Shaping a minibinder against an LprI-like domain

A phenylalanine stands out at one end of a largely helical surface on the target, the lysozyme inhibitor LprI-like N-terminal domain-containing protein of Octadecabacter temperatus. Nothing here has been assayed; all structures and binding outcomes are computed.

Target sequence: MTLASSLVTAEHAADCLSIVNENQVRENGCVQSQDPTECWADEAAAWDLQLAIEFTDAMTFIKFSIGQNFANDLQASQISWSNTRERDCKVYWPLLFAHDSGAAYCHAEYTAKRIDFLRDVVNRSEFQG

Starting binder: DDDDDDDDDDEDDEEEYVEKRLERAAENAEEVLKKSNLGNLGELLLDKVEERIEEIEVKFKDDPEIAEEMAEDFLKYLLEFLKLLL

The predicted pose of the binder on its target:
């Protein structure tokens, strides 16, 4: 397993999670970093971890509000979306200035939009329950 | 319930059984995160997971068995997703 050497302090990790907790994509947040490549990698990992939390929330609430069959549909939706993000970002990344930040931006933008959807799912499932 | 095990020796108490499953699921998720290359992000994610579990338990405080089942399902779904991510 490749070591994630990009996180050096707990304060840096907390900063990344704070950014993704607000679900706000930043285009130039790592431009001023002393190691921008590491900073972008940390941010991408934070987005993936926040997505895990939000997806898990949605799965749990859907199961208990409208049943396992719909949770299974959500899981299938998540897998299809993840594949779509990967494929779309392969096309979209070169159009974003062929810069290291372009790949991170595409990843964050797709993930933030998916998080919005998952949060809406949770909100609607709580209203019905 | 009282300490009187009317459900008895063959099976566990429903509430105790769910609690043990929840602890097992939490340990599995923690182990996966600690084995990952996430470092400090993984530790802070565990804090967020614990906070989310507490929110579920507070929200369904009047139905503790439901709260524990939801918390367990949350951890199980999280573990499944983390295996795909990592």
């Amino acid at each position: 397993m490749t070591l994630a050497s990009s996180l050096v302090t707990a304060e840096h990790a907390a900063d990344c999670l704070s950014i993704v907790n607000e679900n706000q994509v930043r285009e130039n947040g790592c431009v001023q970093s002393q190691d921008p490549t590491e900073c972008w990698a940390d941010e991408a990992a934070a987005w993936d971890l926040q997505l895990a939390i939000e997806f898990t929330d949605a799965m749990t609430f859907i199961k208990f509000s409208i049943g396992q069959n719909f949770a299974n549909d959500l899981q299938a939706s998540q897998i299809s979306w993840s594949n779509t993000r990967e494929r779309d970002c392969k096309v979209y990344w070169p159009l974003l200035f062929a810069h290291d930040s372009g790949a991170a931006y595409c990843h964050a933008e797709y993930t933030a939009k998916r998080i919005d959807f998952l949060r809406d799912v949770v909100n609607r499932s709580e209203f019905q329950g | 319930d009282d300490d009187d095990d009317d459900d008895d020796d063959d099976e566990d108490d429903e509430e105790e059984y769910v609690e043990k499953r929840l602890e097992r699921a939490a340990e599995n998720a923690e182990e996966v995160l600690k084995k990952s290359n996430l470092g400090n992000l993984g530790e802070l994610l565990l804090d967020k997971v614990e906070e989310r579990i507490e929110e579920i338990e507070v929200k369904f405080k009047d139905d503790p068995e439901i709260a524990e089942e939801m918390a367990e399902d949350f951890l199980k779904y999280l573990l499944e997703f983390l295996k795909l991510l990592l």

That phenylalanine is Phe64. The 86-residue binder reaches it with its third helix, while its second helix runs from the target's Leu17 and Leu49 to Asp57 and Glu126. Each trial makes substitutions in the binder and is compared with the parent sequence, the best design so far.

How is affinity affected by phenylalanine in place of Ser36, isoleucine in place of Asn37 and valine in place of Phe81? Predicted affinity decreases. The new loop residues only graze the target's Ala45 and Leu49, and the loop loses its contacts with target Met1, Ala4 and Leu49. Val81, on the third helix, keeps target Ala52 and Phe55, so the loop may be the costlier change.

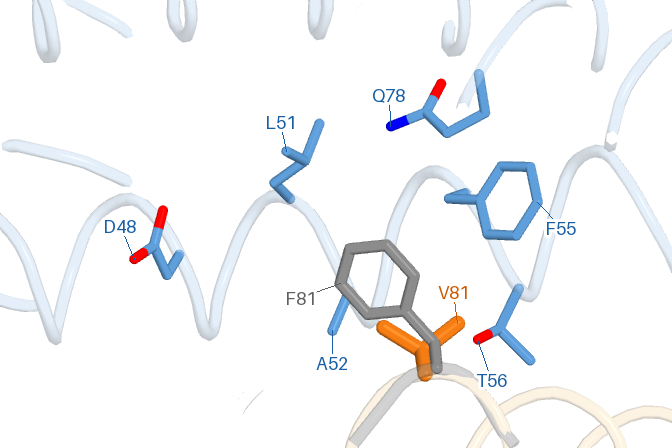
Valine (orange) in place of Phe81 (gray), near target Ala52 and Phe55 (blue). In every panel, a dashed line is a polar contact in that particular model; the text counts only contacts that most of the models share.

Is aspartate in place of Leu44 deleterious? No, it is predicted to be advantageous, and it joins the parent sequence. This second-helix position trades the target's Ala13 and Leu17 for Ile19. The binder shifts, giving up target Thr9 and Ala10, while its Lys48 gains target Ser18, Ile19 and a hydrogen bond to the Asp15 backbone. The benefit probably comes from this reseating.

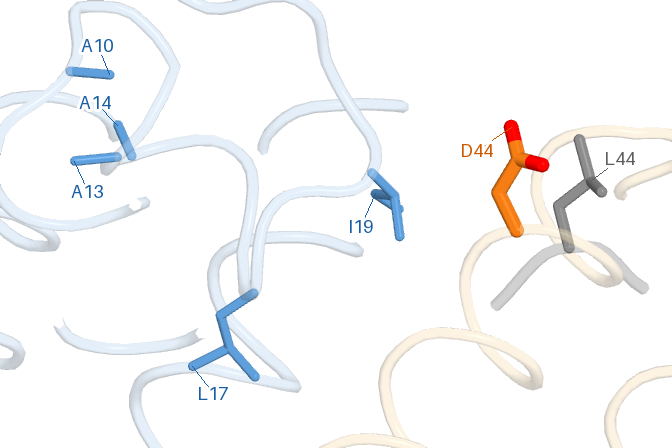
Aspartate in place of Leu44, near target Ala13, Leu17 and Ile19.

Does binding improve with lysine in place of Phe60, lysine in place of Glu69, threonine in place of Asp73 and valine in place of Leu85? No, predicted binding is far worse, with no reliable placement on the target. Glu69 and Asp73 had flanked the target's Phe64, and Asp73 had paired with its Lys63. Removing two acids and adding two lysines may be unfavorable near that positive charge.

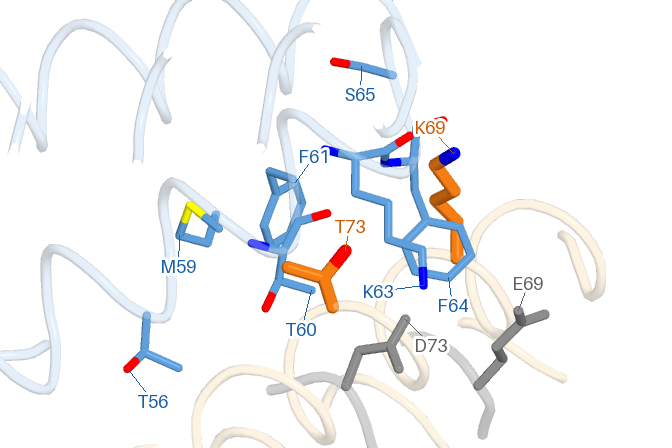
Threonine in place of Asp73 and lysine in place of Glu69, laid onto the earlier pose near target Lys63 and Phe64.

Is binding stronger or weaker with alanine in place of Asp6, lysine in place of Ile56 and arginine in place of Lys59? Weaker, the model predicts. Position 6 stays off the interface. On the second helix, Lys56 trades packing on the target's Phe61 for a salt bridge with its Asp57, and Arg59 pairs with its Glu126. Lost contacts with target Asp15, Leu17 and Ile19 may outweigh these pairings.

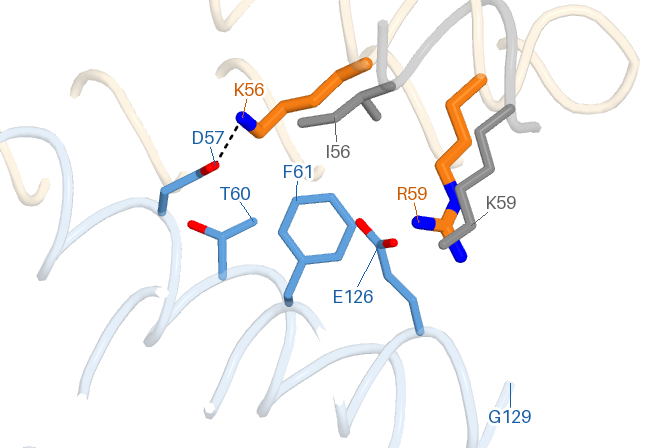
Arginine in place of Lys59 and lysine in place of Ile56, near target Asp57, Phe61 and Glu126.

What effect does leucine in place of Lys59 have? Predicted affinity falls sharply, and the binder's position becomes uncertain. Lysine had donated a hydrogen bond to the backbone of the target's Glu126. Leucine's side chain can neither do that nor complement the acid, suggesting an important polar anchor here.

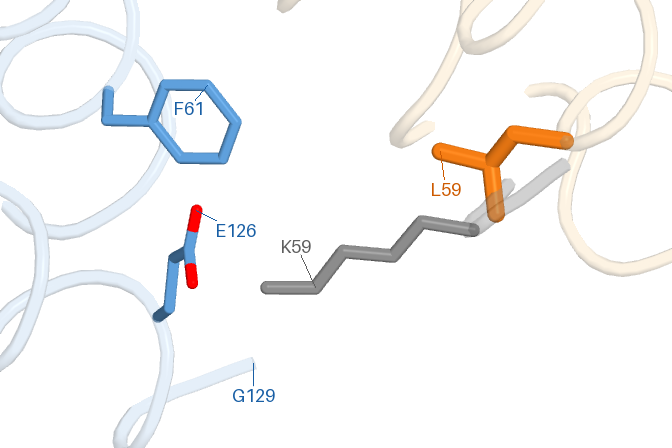
Leucine in place of Lys59, laid onto the earlier pose near target Phe61 and Glu126.

Is it harmful to put tyrosine in place of Leu41, lysine in place of Arg52 and valine in place of Glu68? Yes, severely so in the prediction, which yields no dependable complex. Leu41 had rested on the target's Ala46 and Leu49; Glu68 had no steady partner. Arg52 had bridged target Asp57 and Glu126, a span that lysine's smaller charged tip may struggle to match.

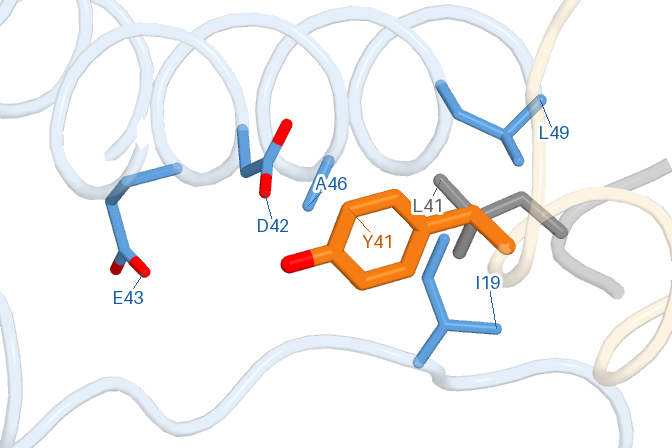
Tyrosine in place of Leu41, near target Ala46 and Leu49.

Does the binder do better with tyrosine in place of Leu38, valine in place of Ile56, valine in place of Met70 and proline in place of Asp73? No, it is predicted to bind far worse, without settling into a clear pose. The original residues had touched the target's Leu49, Thr60, Phe61, Lys63 and Phe64. Proline may also disrupt the third helix, though no single cause is isolated.

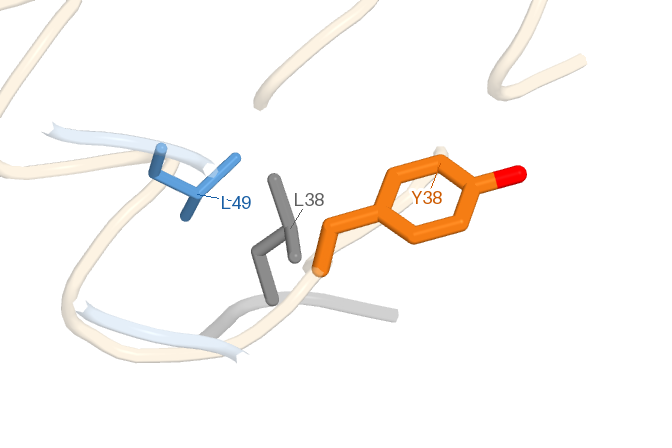
Tyrosine in place of Leu38, laid onto the earlier pose near target Leu49.

Which way does binding move with asparagine in place of Arg52, methionine in place of Ile56 and glutamate in place of Phe74? It is computed to be much weaker, and the docking is unreliable. Asparagine cannot form arginine's salt bridges. Phe74 had covered the target's Thr56, Asp57 and Thr60, where glutamate would plausibly be repelled by the aspartate.

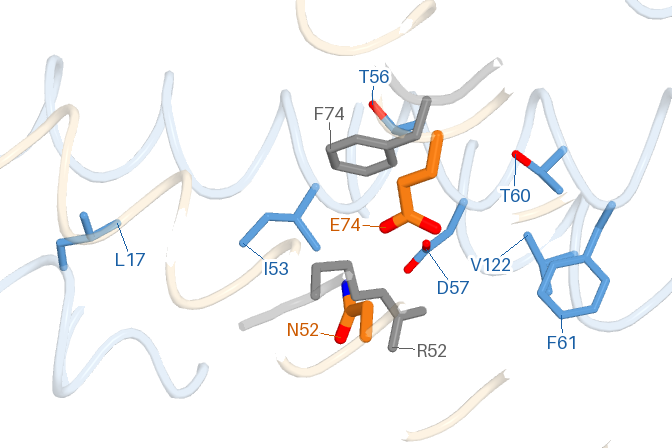
Asparagine in place of Arg52 and glutamate in place of Phe74, near target Thr56, Asp57 and Thr60.

How does affinity respond to tyrosine in place of Leu41, aspartate in place of Glu51, valine in place of Tyr77 and glutamate in place of Phe81? Predicted affinity increases, and all four are carried forward. Tyr41 keeps the target's Ala46 and Leu49, so it is unlikely to explain the earlier failure alone. Asp51 loses a faint touch on target Cys16, Val77 retains only target Thr56, and Glu81 still lies against target Ala52 and Phe55. The thinner contacts do not explain the gain.

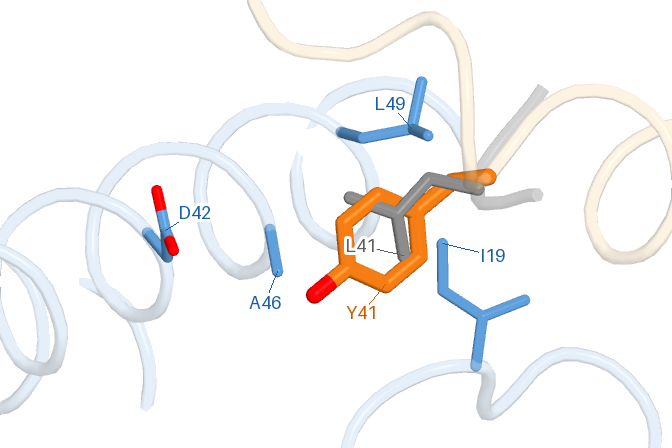
Tyrosine in place of Leu41, beside target Ile19, Ala46 and Leu49.

Is methionine in place of Leu78 deleterious? No, it is predicted to be neutral, and the parent sequence keeps leucine. Both pack from the third helix against the target's Ala52 and Thr56. Methionine also reaches target Ile53, but either nonpolar side chain seems sufficient.

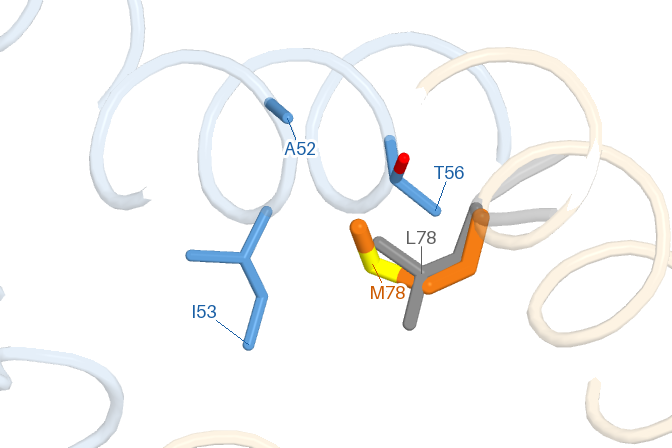
Methionine in place of Leu78, near target Ala52, Ile53 and Thr56.

Does isoleucine in place of Arg52 help? No, predicted binding is worse. Arginine had packed on the target's Leu17 and Phe61 while pairing with its Asp57 and Glu126. Isoleucine merely brushes target Ile53 and Asp57. This lone substitution suggests that the position needs arginine's reach and charge.

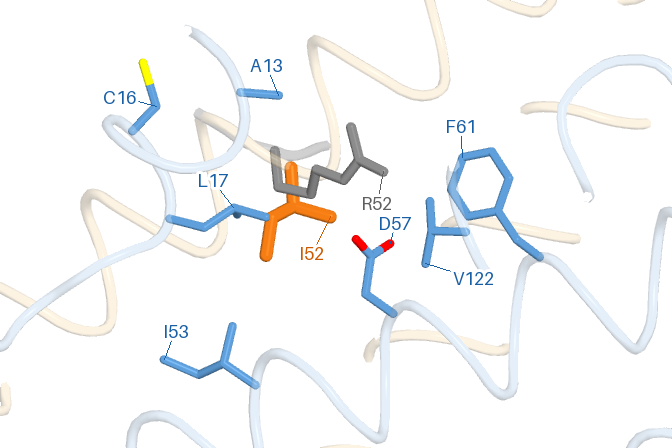
Isoleucine in place of Arg52, near target Ile53, Asp57 and Phe61.

Is binding stronger or weaker with proline in place of Lys59, aspartate in place of Glu69 and phenylalanine in place of Leu82? Far weaker, by prediction, with no trustworthy arrangement. The original residues had met the target's Glu126, Phe64 and, faintly, Leu49 and Ala52. Proline removes the lysine that already appears important and may distort the second helix.

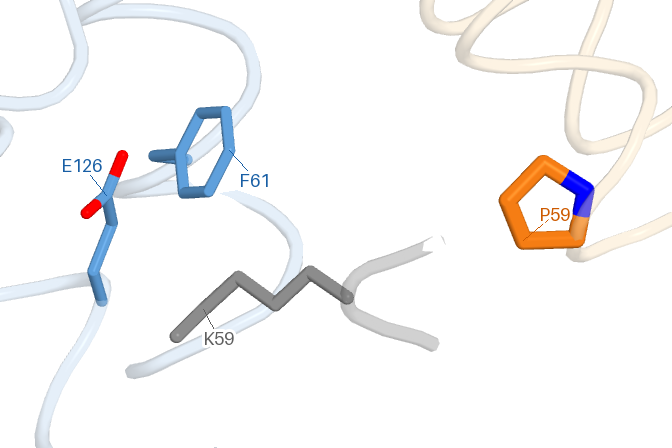
Proline in place of Lys59, laid onto the earlier pose near target Phe61 and Glu126.

What happens with valine in place of Tyr41, isoleucine in place of Lys48 and methionine in place of Glu81? Predicted affinity drops greatly. Val41 keeps the target's Leu49 but loses its Ala46. Ile48 adds target Ser18 and Ile53 to Leu17 and Ile19, and Met81 keeps glutamate's partners. These contacts do not account for so large a decline.

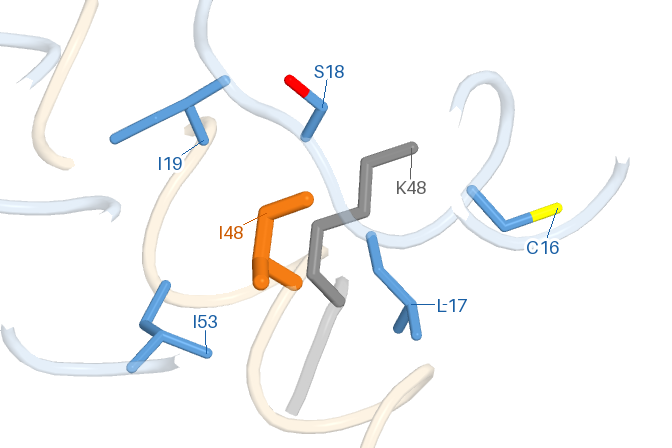
Isoleucine in place of Lys48, near target Leu17, Ser18, Ile19 and Ile53.

Does binding suffer with methionine in place of Leu38, isoleucine in place of Glu69, glutamate in place of Asp73 and threonine in place of Phe74? Yes, the predicted loss is large, and no convincing complex emerges. Glutamate preserves the charge facing the target's Lys63, but threonine lacks the ring that covered target Thr56 and Asp57. That is one possible cause among four.

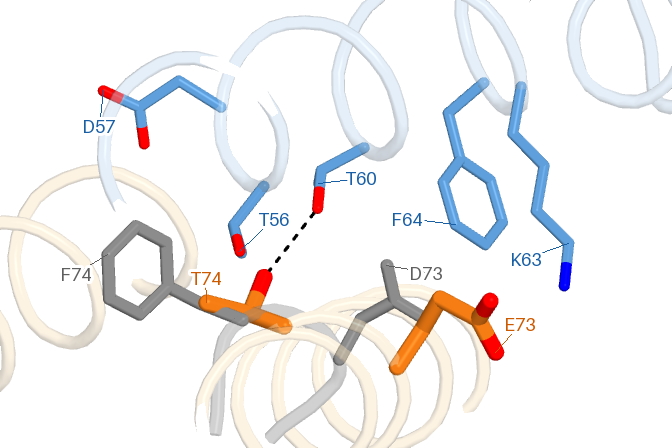
Glutamate in place of Asp73 and threonine in place of Phe74, near target Thr56, Asp57 and Lys63.

Is binding any better with leucine in place of Ile66, tyrosine in place of Asp73 and glutamate in place of Lys76? Yes, predicted binding goes up, and all three third-helix substitutions are kept. Leu66 rests on the target's Phe64, which isoleucine only grazed. Tyr73 gives up a salt bridge and a hydrogen bond but spreads across target Met59, Thr60, Lys63 and Phe64. Glu76 has no steady partner. Broader packing probably helps, though credit cannot be divided.

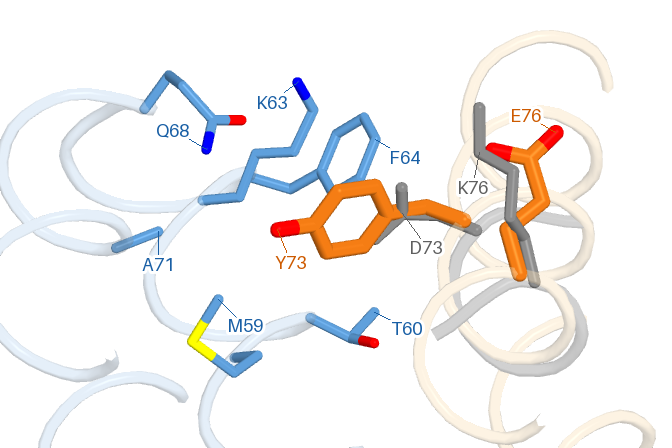
Tyrosine in place of Asp73 and glutamate in place of Lys76, near target Met59, Thr60, Lys63 and Phe64.

Does alanine in place of Glu69 strengthen or weaken binding? Neither; the predictions are about equal, and glutamate stays. Alanine still touches the target's Phe64, suggesting that the acid contributes little here.

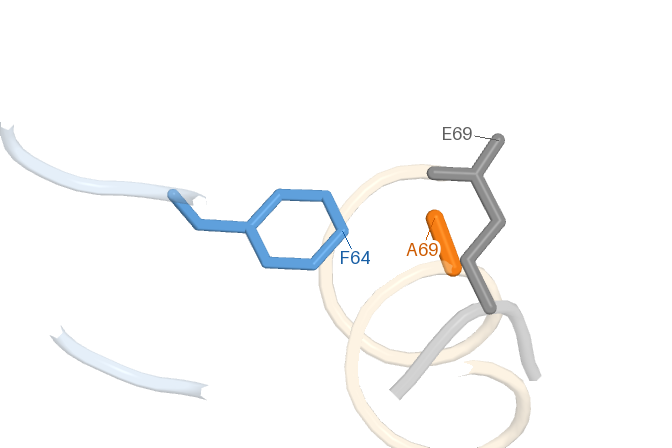
Alanine in place of Glu69, beside target Phe64.

The best design overall carries Tyr41, Asp44, Asp51, Leu66, Tyr73, Glu76, Val77 and Glu81. It is predicted to bind far better than the starting binder, with a confidently modelled interface.

Final binder: DDDDDDDDDDEDDEEEYVEKRLERAAENAEEVLKKSNLGNYGEDLLDKVEDRIEEIEVKFKDDPELAEEMAEYFLEVLLEELKLLL

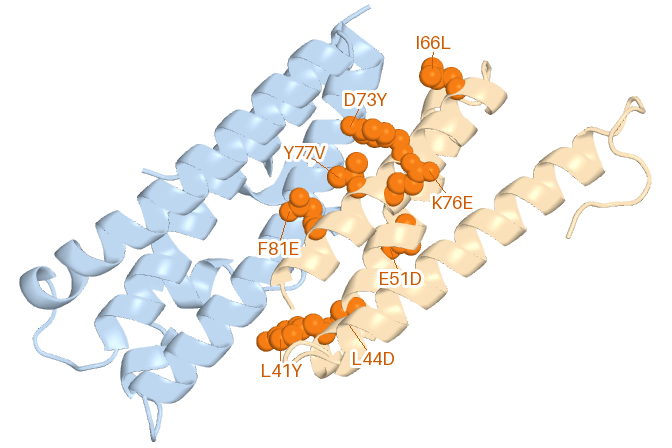
The final complex, with the target pale blue, the binder pale orange and side chains that differ from the start as orange spheres.

The predictions favor a binder with two positive anchors on its second helix: Arg52 between the target's Asp57 and Glu126, and Lys59 at that same glutamate. Aspartate is preferred to leucine at binder position 44, beside target Ile19. The rest is mostly nonpolar or aromatic packing. Binder Leu38, Tyr41 and Leu45 cover target Leu49; binder Phe74 and Leu78 cover target Thr56; and binder Leu66, Met70 and Tyr73 gather around target Phe64. Binder position 69 tolerates alanine, and position 78 methionine.

The clearest thing to avoid is a nonpolar replacement for either anchor. Helical prolines and polar replacements for binder Phe74 also look unfavorable, although these are tested only alongside other substitutions. Extra contacts or salt bridges alone do not ensure better predicted binding.